Designing a minibinder against an IS110-like transposase domain

A tyrosine sits at the heart of this site, on a target helix ringed by lysines and arginines. The target is a transposase IS110-like N-terminal domain-containing protein from Hymenobacteraceae, and the binder is a 92-residue minibinder. All structures and binding outcomes here are computed from modeled complexes, not measured.

Target sequence: MEKPINPQAPSFMLGIDVSNDSLDVCLIRVSDGRQLCHKLNNNPSGFRRMKAWLKQHGCEAGADTLCCMEHTGMYTRQLVHYLLARGVHVWLESALQIKRSVGMVRGKDDKVDAQRIARYALLHQQEAQCLSLSGVTLERLKD

Starting binder: SLLKRFEKLLEQASESHSSNADEALDAAIDRIFERFYNEFIKRLKKKAKKKKKKKKGKGSSAEDYYSKQNEKEWDKFFKKFMEEIEKAKKKQ

Co-folded model of the target and the binder:
């Protein structure tokens, strides 16, 4: 049985719904399931404020955090790199896979909000495929 | 060069010997990342401005081309940025 070597499982799940100008974030504390949501700008000032907000709620915004978000284009790339620089475990997942796991939104809305992304990460963290800082990881982000 | 300036700032942050060394590095990462991002975006806006003048079109492939070039340039800078962070952590 081969498992990733992680001396401690993440204590927080962070789901992020990324838009061109904004981030919707949802933080779940694994110990008790407490859930908090916040909205930030999608720029470095917003990333810094996200860090502060996470730390305000007991999250170190580093190795204690598993962050999940959908694959998106260029406007997600800077956020991913910021999180990787901080040591956050970053998991990019397909919207389809998330919808299959957490149930379909009724109607025509294809978006998966930050809350559902965070819950997906909580339920499936043992299957997380986290990015690494290697050159292979940089090539995969180009895809 | 831009990358050389960022290398120097990161090195200065890693040379902190205070009891707050980890906090200093954490804050420096935020500061340097923001400077790096802003300089990179400024350069890309200059390039886009020149291309828009030629392209009277709109909502067209200009945004896509700009995006592809952004990804290449950003990945190069980010790789170097991460290498400098790793060096700074090892010098602790």

The binder meets that tyrosine, Tyr82, and its neighbors with its second and third helices. Every change is made in the binder, and each design is compared with the parent sequence, the best one so far.

1. Imagine the parent sequence with only F33L+D75E changed. How does its affinity compare? Prediction: Lower. In the parent, binder Phe33 nestles among target Pro44, Phe47, Gln78, His81 and Tyr82, while binder Asp75 forms a salt bridge with target Arg77. The new design has no reliable placement. Leucine may underfill the hollow, or glutamate may overreach.

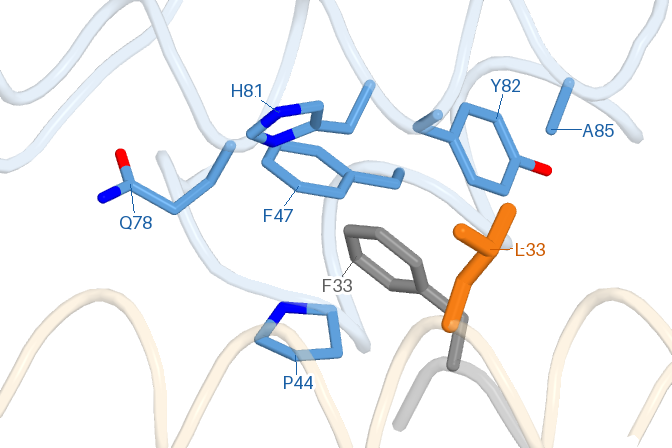
F33L near target Pro44, Phe47 and Tyr82, with the old side chain gray, the new one orange and target residues blue. Throughout, dashed lines are the polar contacts of just the one model drawn; a bond that most other predictions lack is treated as absent in the text.

2. Would F33K+E34D+F40A hurt the binder's grip? Prediction: Yes, it weakens, and the binding position becomes uncertain. Lysine puts charge into the largely nonpolar seat of binder Phe33, a plausible cost. The design also shortens binder Glu34, which pairs with target Arg48, and trims binder Phe40, which only grazes target Met74.

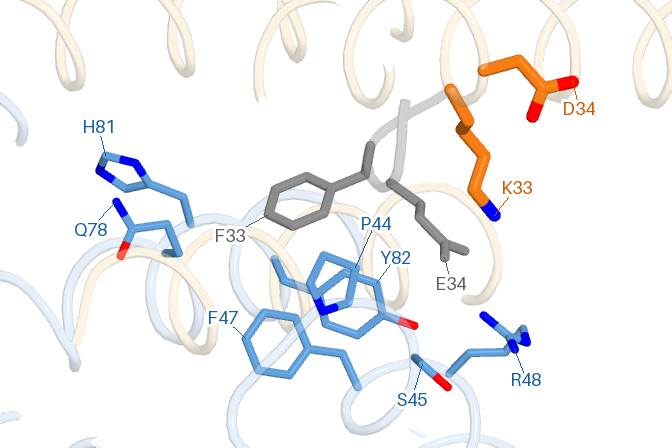
F33K+E34D overlaid on the parent's pose, near target Pro44, Phe47 and Arg48.

3. Where does Y37W+F40L+F78Y stand against the parent sequence? Prediction: Level with it. Binder Trp37 keeps tyrosine's contacts with target Pro44 and Gln78 and adds Asn43. Binder Leu40 makes no lasting contact, and binder Tyr78 trades target Leu84 and Leu138 for Gln78. The pose shifts and binder Trp74 loses contacts, so gains and losses may cancel.

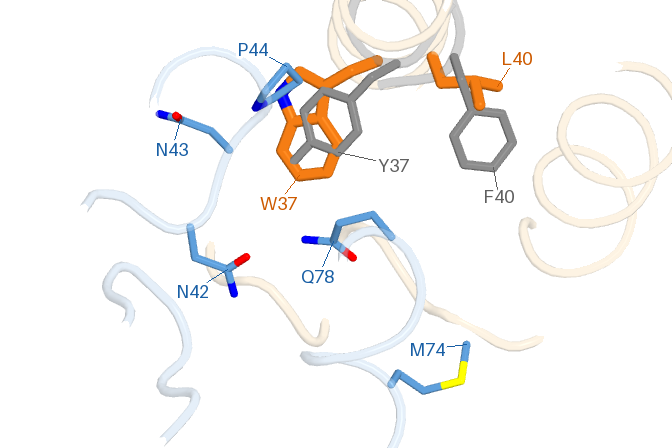
Y37W+F40L near target Asn43, Pro44, Met74 and Gln78.

4. Would you expect D26K+F33Y+F78Y to help the binder engage? Prediction: No, it should hinder engagement. No dependable pose emerges. Binder Asp26 pairs with target Lys51, Lys55 and Arg86, which would probably repel a lysine. Both phenylalanines also gain a hydroxyl, which can be costly to bury.

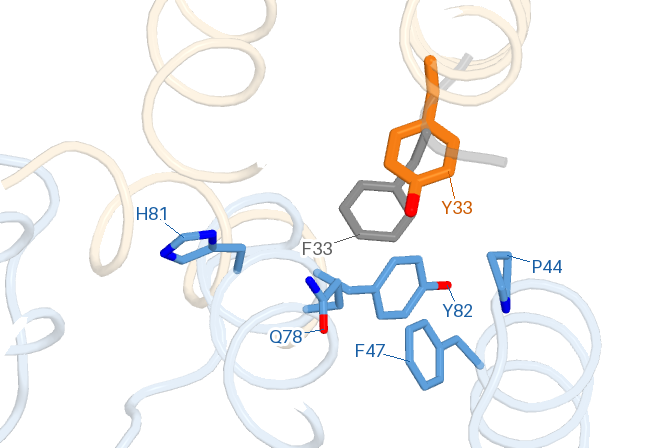
F33Y overlaid on the parent's pose, near target Phe47, His81 and Tyr82.

5. How does affinity compare with D26S+S67R+E86A? Prediction: Roughly unchanged. Binder Ser26 exchanges aspartate's salt bridges for a hydrogen bond to target Arg86, suggesting that the charge is dispensable. Binder Arg67 brushes target Met74 as serine did, and binder Ala86 gives up only a faint touch on target Leu133.

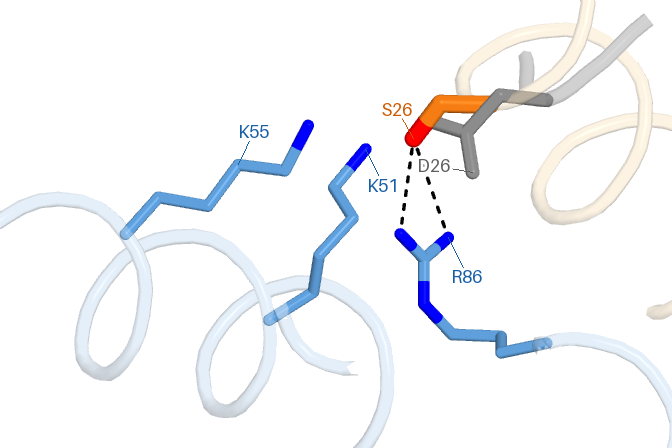
D26S near target Lys51, Lys55 and Arg86.

6. Would D26Q+S67H+E71L loosen the binder's hold? Prediction: Yes, binding weakens, with no settled pose. Design 5 tolerates a neutral residue at binder position 26, so that lost charge is an unlikely explanation. Glutamine's length may matter, as may histidine near target Met74 or the loss of binder Glu71 beside the positive target Arg77.

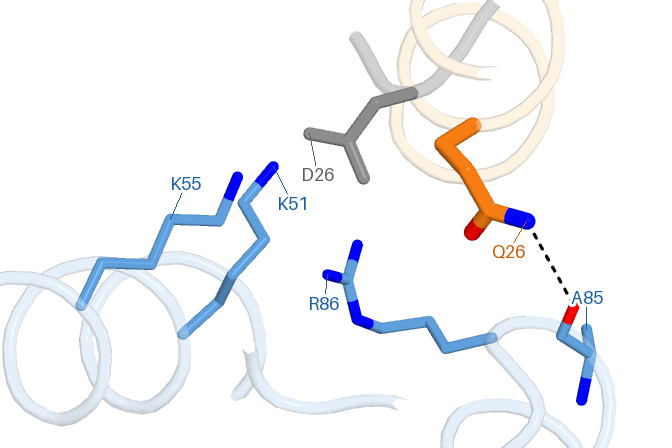
D26Q near target Lys51, Lys55 and Arg86.

7. Where does A27D+I41M+M82L stand? Prediction: Ahead of the parent sequence. Binder Asp27 forms a salt bridge with target Lys51 where alanine made no lasting contact. Binder Leu82 keeps target Ala85 and Leu133 and adds His81 and Leu84, while binder Met41 just reaches target Gln78. Charge pairing and fuller packing may both contribute. This design becomes the parent.

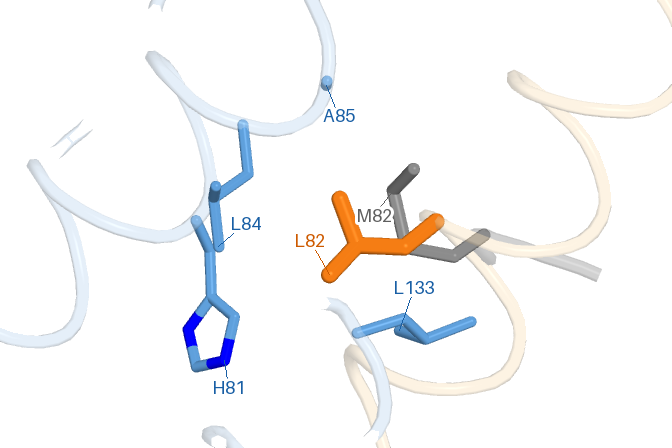
M82L near target His81, Leu84, Ala85 and Leu133.

8. Should E34I+Y37M+D75Y help engagement? Prediction: No, it should hinder it greatly. The design finds no convincing placement. It removes the binder acids that pair with target Arg48 and Arg77, along with the ring lying against target Pro44 and Gln78. These losses cannot be weighed separately.

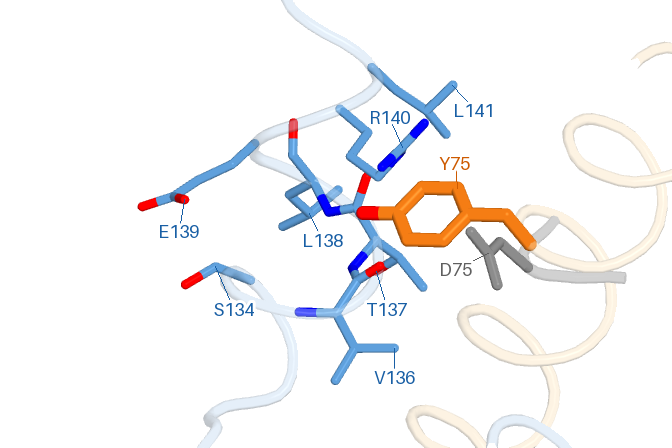
D75Y overlaid on the parent's pose, near target Leu138, Arg140 and Leu141.

9. Imagine E34Q+Y37W+Y66Q instead. How does affinity compare? Prediction: Much lower, with the pose left uncertain. Binder Gln34 cannot form glutamate's salt bridge to target Arg48. However, tryptophan at 37 is tolerated in design 3, and binder Tyr66 has no regular target contact, so the cause remains unclear.

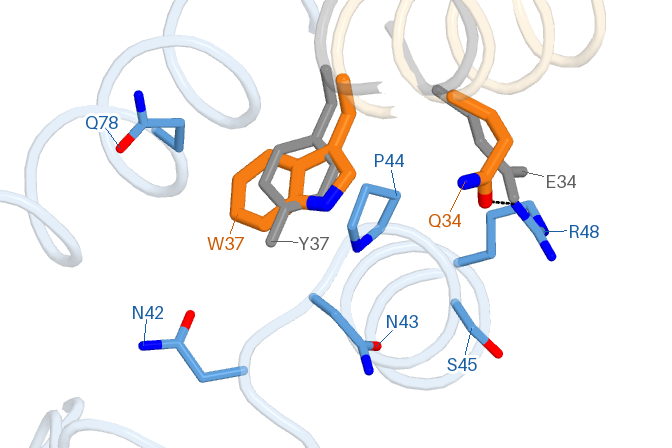
Y37W+E34Q near target Asn43, Pro44 and Arg48.

10. Would D26S+E34A+A88L hurt the grip? Prediction: No, it improves. Binder Ser26 replaces salt bridges with hydrogen bonds to target Lys51 and Arg86. Binder Ala34 still rests on target Pro44 without the bridge to Arg48, so that bridge appears unnecessary. Alanine's preference for helices may help, while binder Leu88 stays off the target. This design becomes the parent.

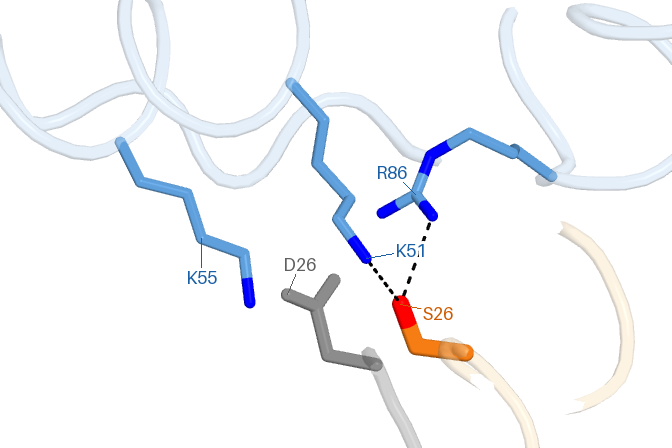
D26S near target Lys51, Lys55 and Arg86.

11. Where does D30E+L44I+D75E stand? Prediction: Far behind the parent sequence. Binder Asp30 pairs with target Lys51 and hydrogen-bonds to Tyr82, and binder Asp75 pairs with target Arg77. Both charges survive, yet no reliable pose does, suggesting that side-chain length matters. Isoleucine at binder position 44, previously grazing target Met74, could also strain the helix.

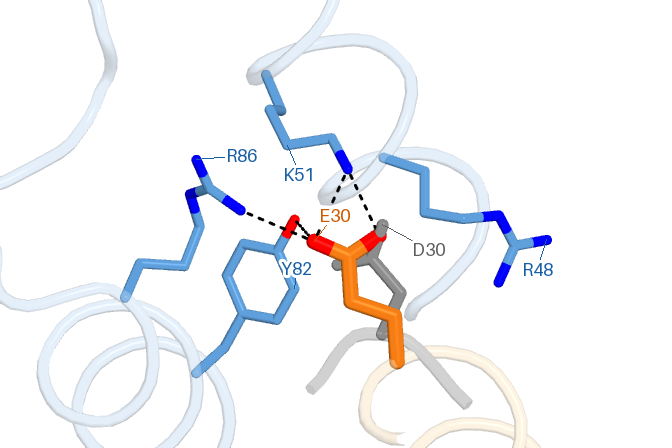
D30E near target Arg48, Lys51 and Tyr82.

12. Would you expect K79Y+I85W to help? Prediction: No, it should hinder binding severely. Binder Tyr79 gains only a light touch on target Ser134, and binder Trp85 loses isoleucine's contact with target Ala85. Farther away, binder Phe33 loses target Pro44 and Gln78. The bulky rings may disturb how the helices sit.

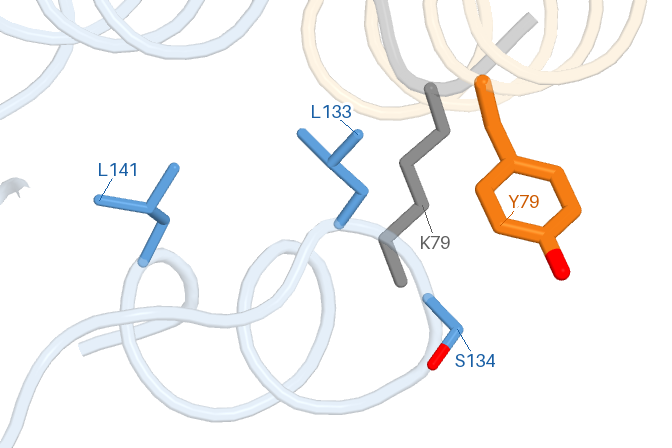
K79Y near target Leu133, Ser134 and Leu141.

13. How does affinity compare with D30P+F33L? Prediction: Much lower, with no trustworthy placement. Proline removes binder Asp30's bonds to target Lys51 and Tyr82 and tends to break helices. Leucine again takes away the ring beside target Phe47 and Tyr82. Either could be responsible.

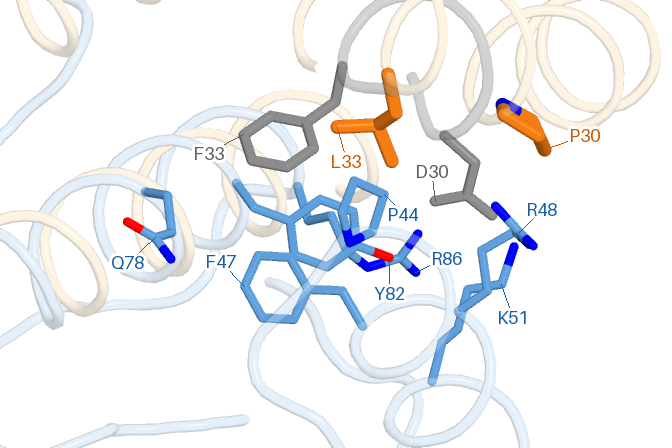
D30P+F33L overlaid on the parent's pose, near target Phe47, Lys51 and Tyr82.

14. Would Y37F+Y66F+K79N weaken the hold? Prediction: Yes, it would. Binder Phe37 keeps target Pro44 and Gln78 but loses Asn43, perhaps for lack of reach. Binder Phe66 stays clear of the target, and binder Asn79 adds a hydrogen bond to target His81. With other contacts gained too, the interface does not readily explain the drop.

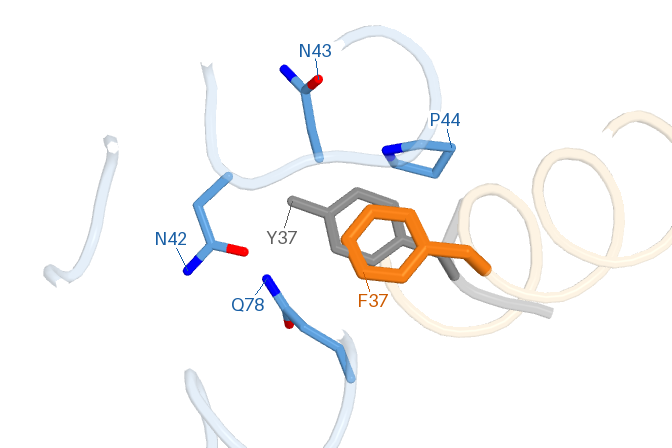
Y37F near target Asn43, Pro44 and Gln78.

15. Where does F40Y+I85Q stand? Prediction: Ahead of the parent sequence. Binder Tyr40 leaves target Met74 and skims Gln78, while binder Gln85 only brushes target Ala85, where isoleucine packed. The pose shifts, bringing binder Asp30, Ser67 and Phe78 against target Tyr82, Met74 and Leu133, respectively, as some other contacts fade. The benefit may come from this reseating. This design becomes the parent.

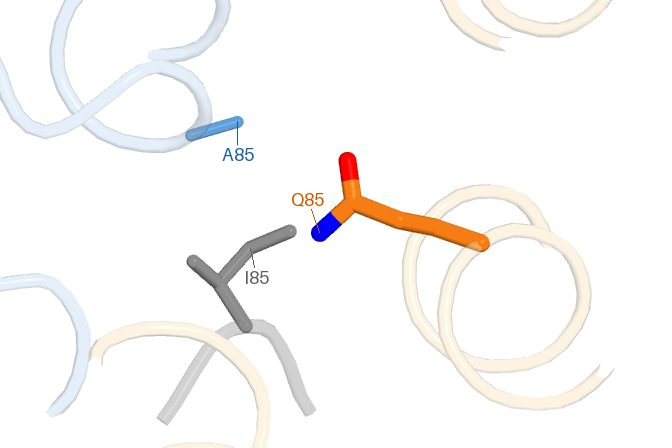
I85Q near target Ala85, with the old binder overlaid on the new pose.

16. Should K51L+D64R+K79Q help engagement? Prediction: No, engagement seems unaffected. Binder positions 51 and 64 make no lasting target contact before or after. Binder Gln79 sits more firmly against target Leu141 than lysine did, but binder Ser67 loses target Met74, possibly an even trade.

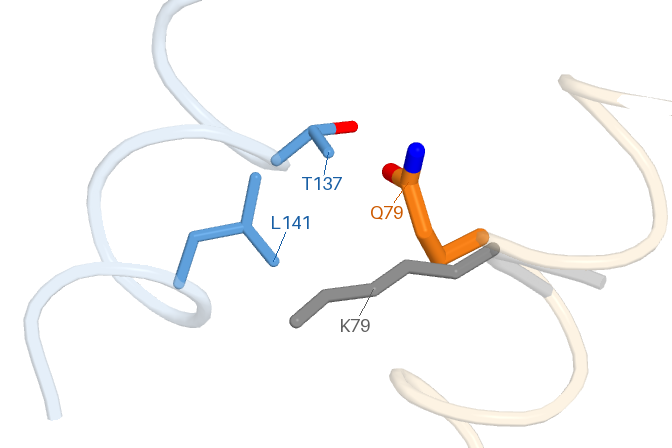
K79Q near target Thr137 and Leu141.

17. Imagine D30W+Y37E. How does affinity compare? Prediction: Much lower, with no settled pose. Tryptophan puts a bulky, uncharged ring where binder Asp30 bonds to target Lys51 and Tyr82. Glutamate removes binder Tyr37's broad face from target Asn43, Pro44 and Gln78. Both look like poor chemical matches.

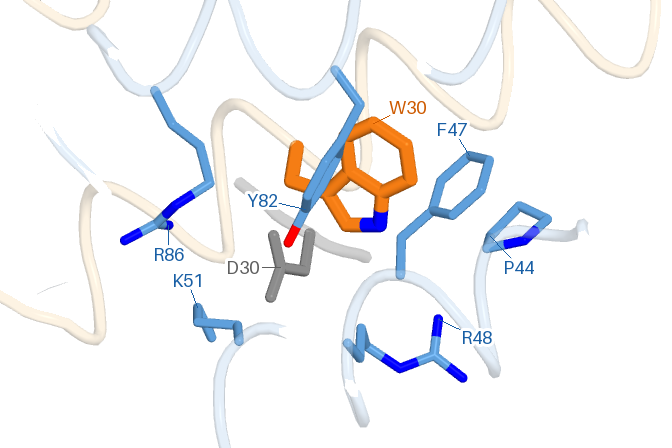
D30W overlaid on the parent's pose, near target Arg48, Lys51 and Tyr82.

18. Would L3K+Y37W hurt the grip? Prediction: No, binding should hold steady. Binder Trp37 covers target Asn43, Pro44 and Gln78 just as tyrosine does, suggesting that either large ring suits this surface. Binder position 3, in the first helix, remains off the target, and binder Ser67 loses target Met74 without evident cost.

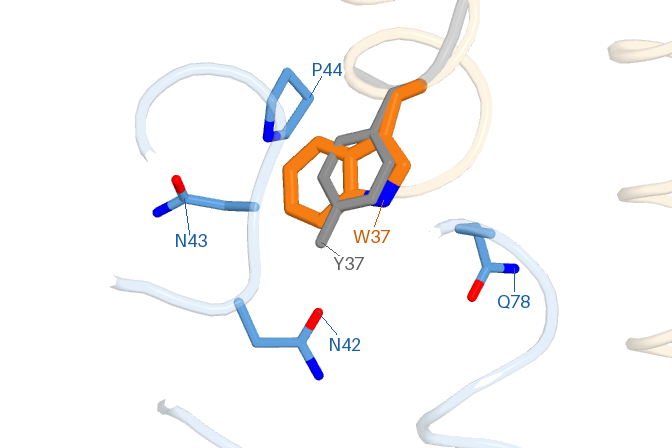
Y37W near target Asn43, Pro44 and Gln78.

Design 15 is the best overall, with a confidently modeled interface and predicted binding far better than the start. It carries D26S+A27D+E34A+F40Y+I41M+M82L+I85Q+A88L.

Final binder: SLLKRFEKLLEQASESHSSNADEALSDAIDRIFARFYNEYMKRLKKKAKKKKKKKKGKGSSAEDYYSKQNEKEWDKFFKKFLEEQEKLKKKQ

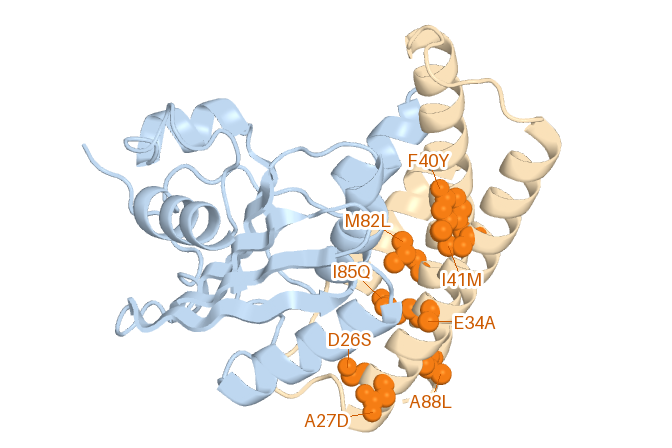
The final complex, with the target pale blue, the binder pale orange and side chains that differ from the start as orange spheres.

What does this target want? The predictions favor aromatic rings supported by well-placed acids, though no change is tested alone. On the binder's second helix, keep Phe33 against target Phe47 and Tyr82, and tyrosine or tryptophan at 37 over target Pro44. Keep Asp30 for target Lys51 and Tyr82, with Asp27 also reaching Lys51. Small residues, serine and alanine, suit binder positions 26 and 34.

On the third helix, the favored designs keep binder Glu71 and Asp75 facing target Arg77. Binder Trp74 and Phe78 meet target His81, and binder Phe81 covers target Ala85. Leucine at binder position 82 and polar residues at 40 and 85 accompany predicted gains.

The predictions argue against replacing binder Phe33, Asp30 or Asp75, even with close relatives. They also discourage nonaromatic residues at binder position 37, lysine at 26 facing the target's positive patch, proline within the contact helix, and bulky rings at 79 and 85 together.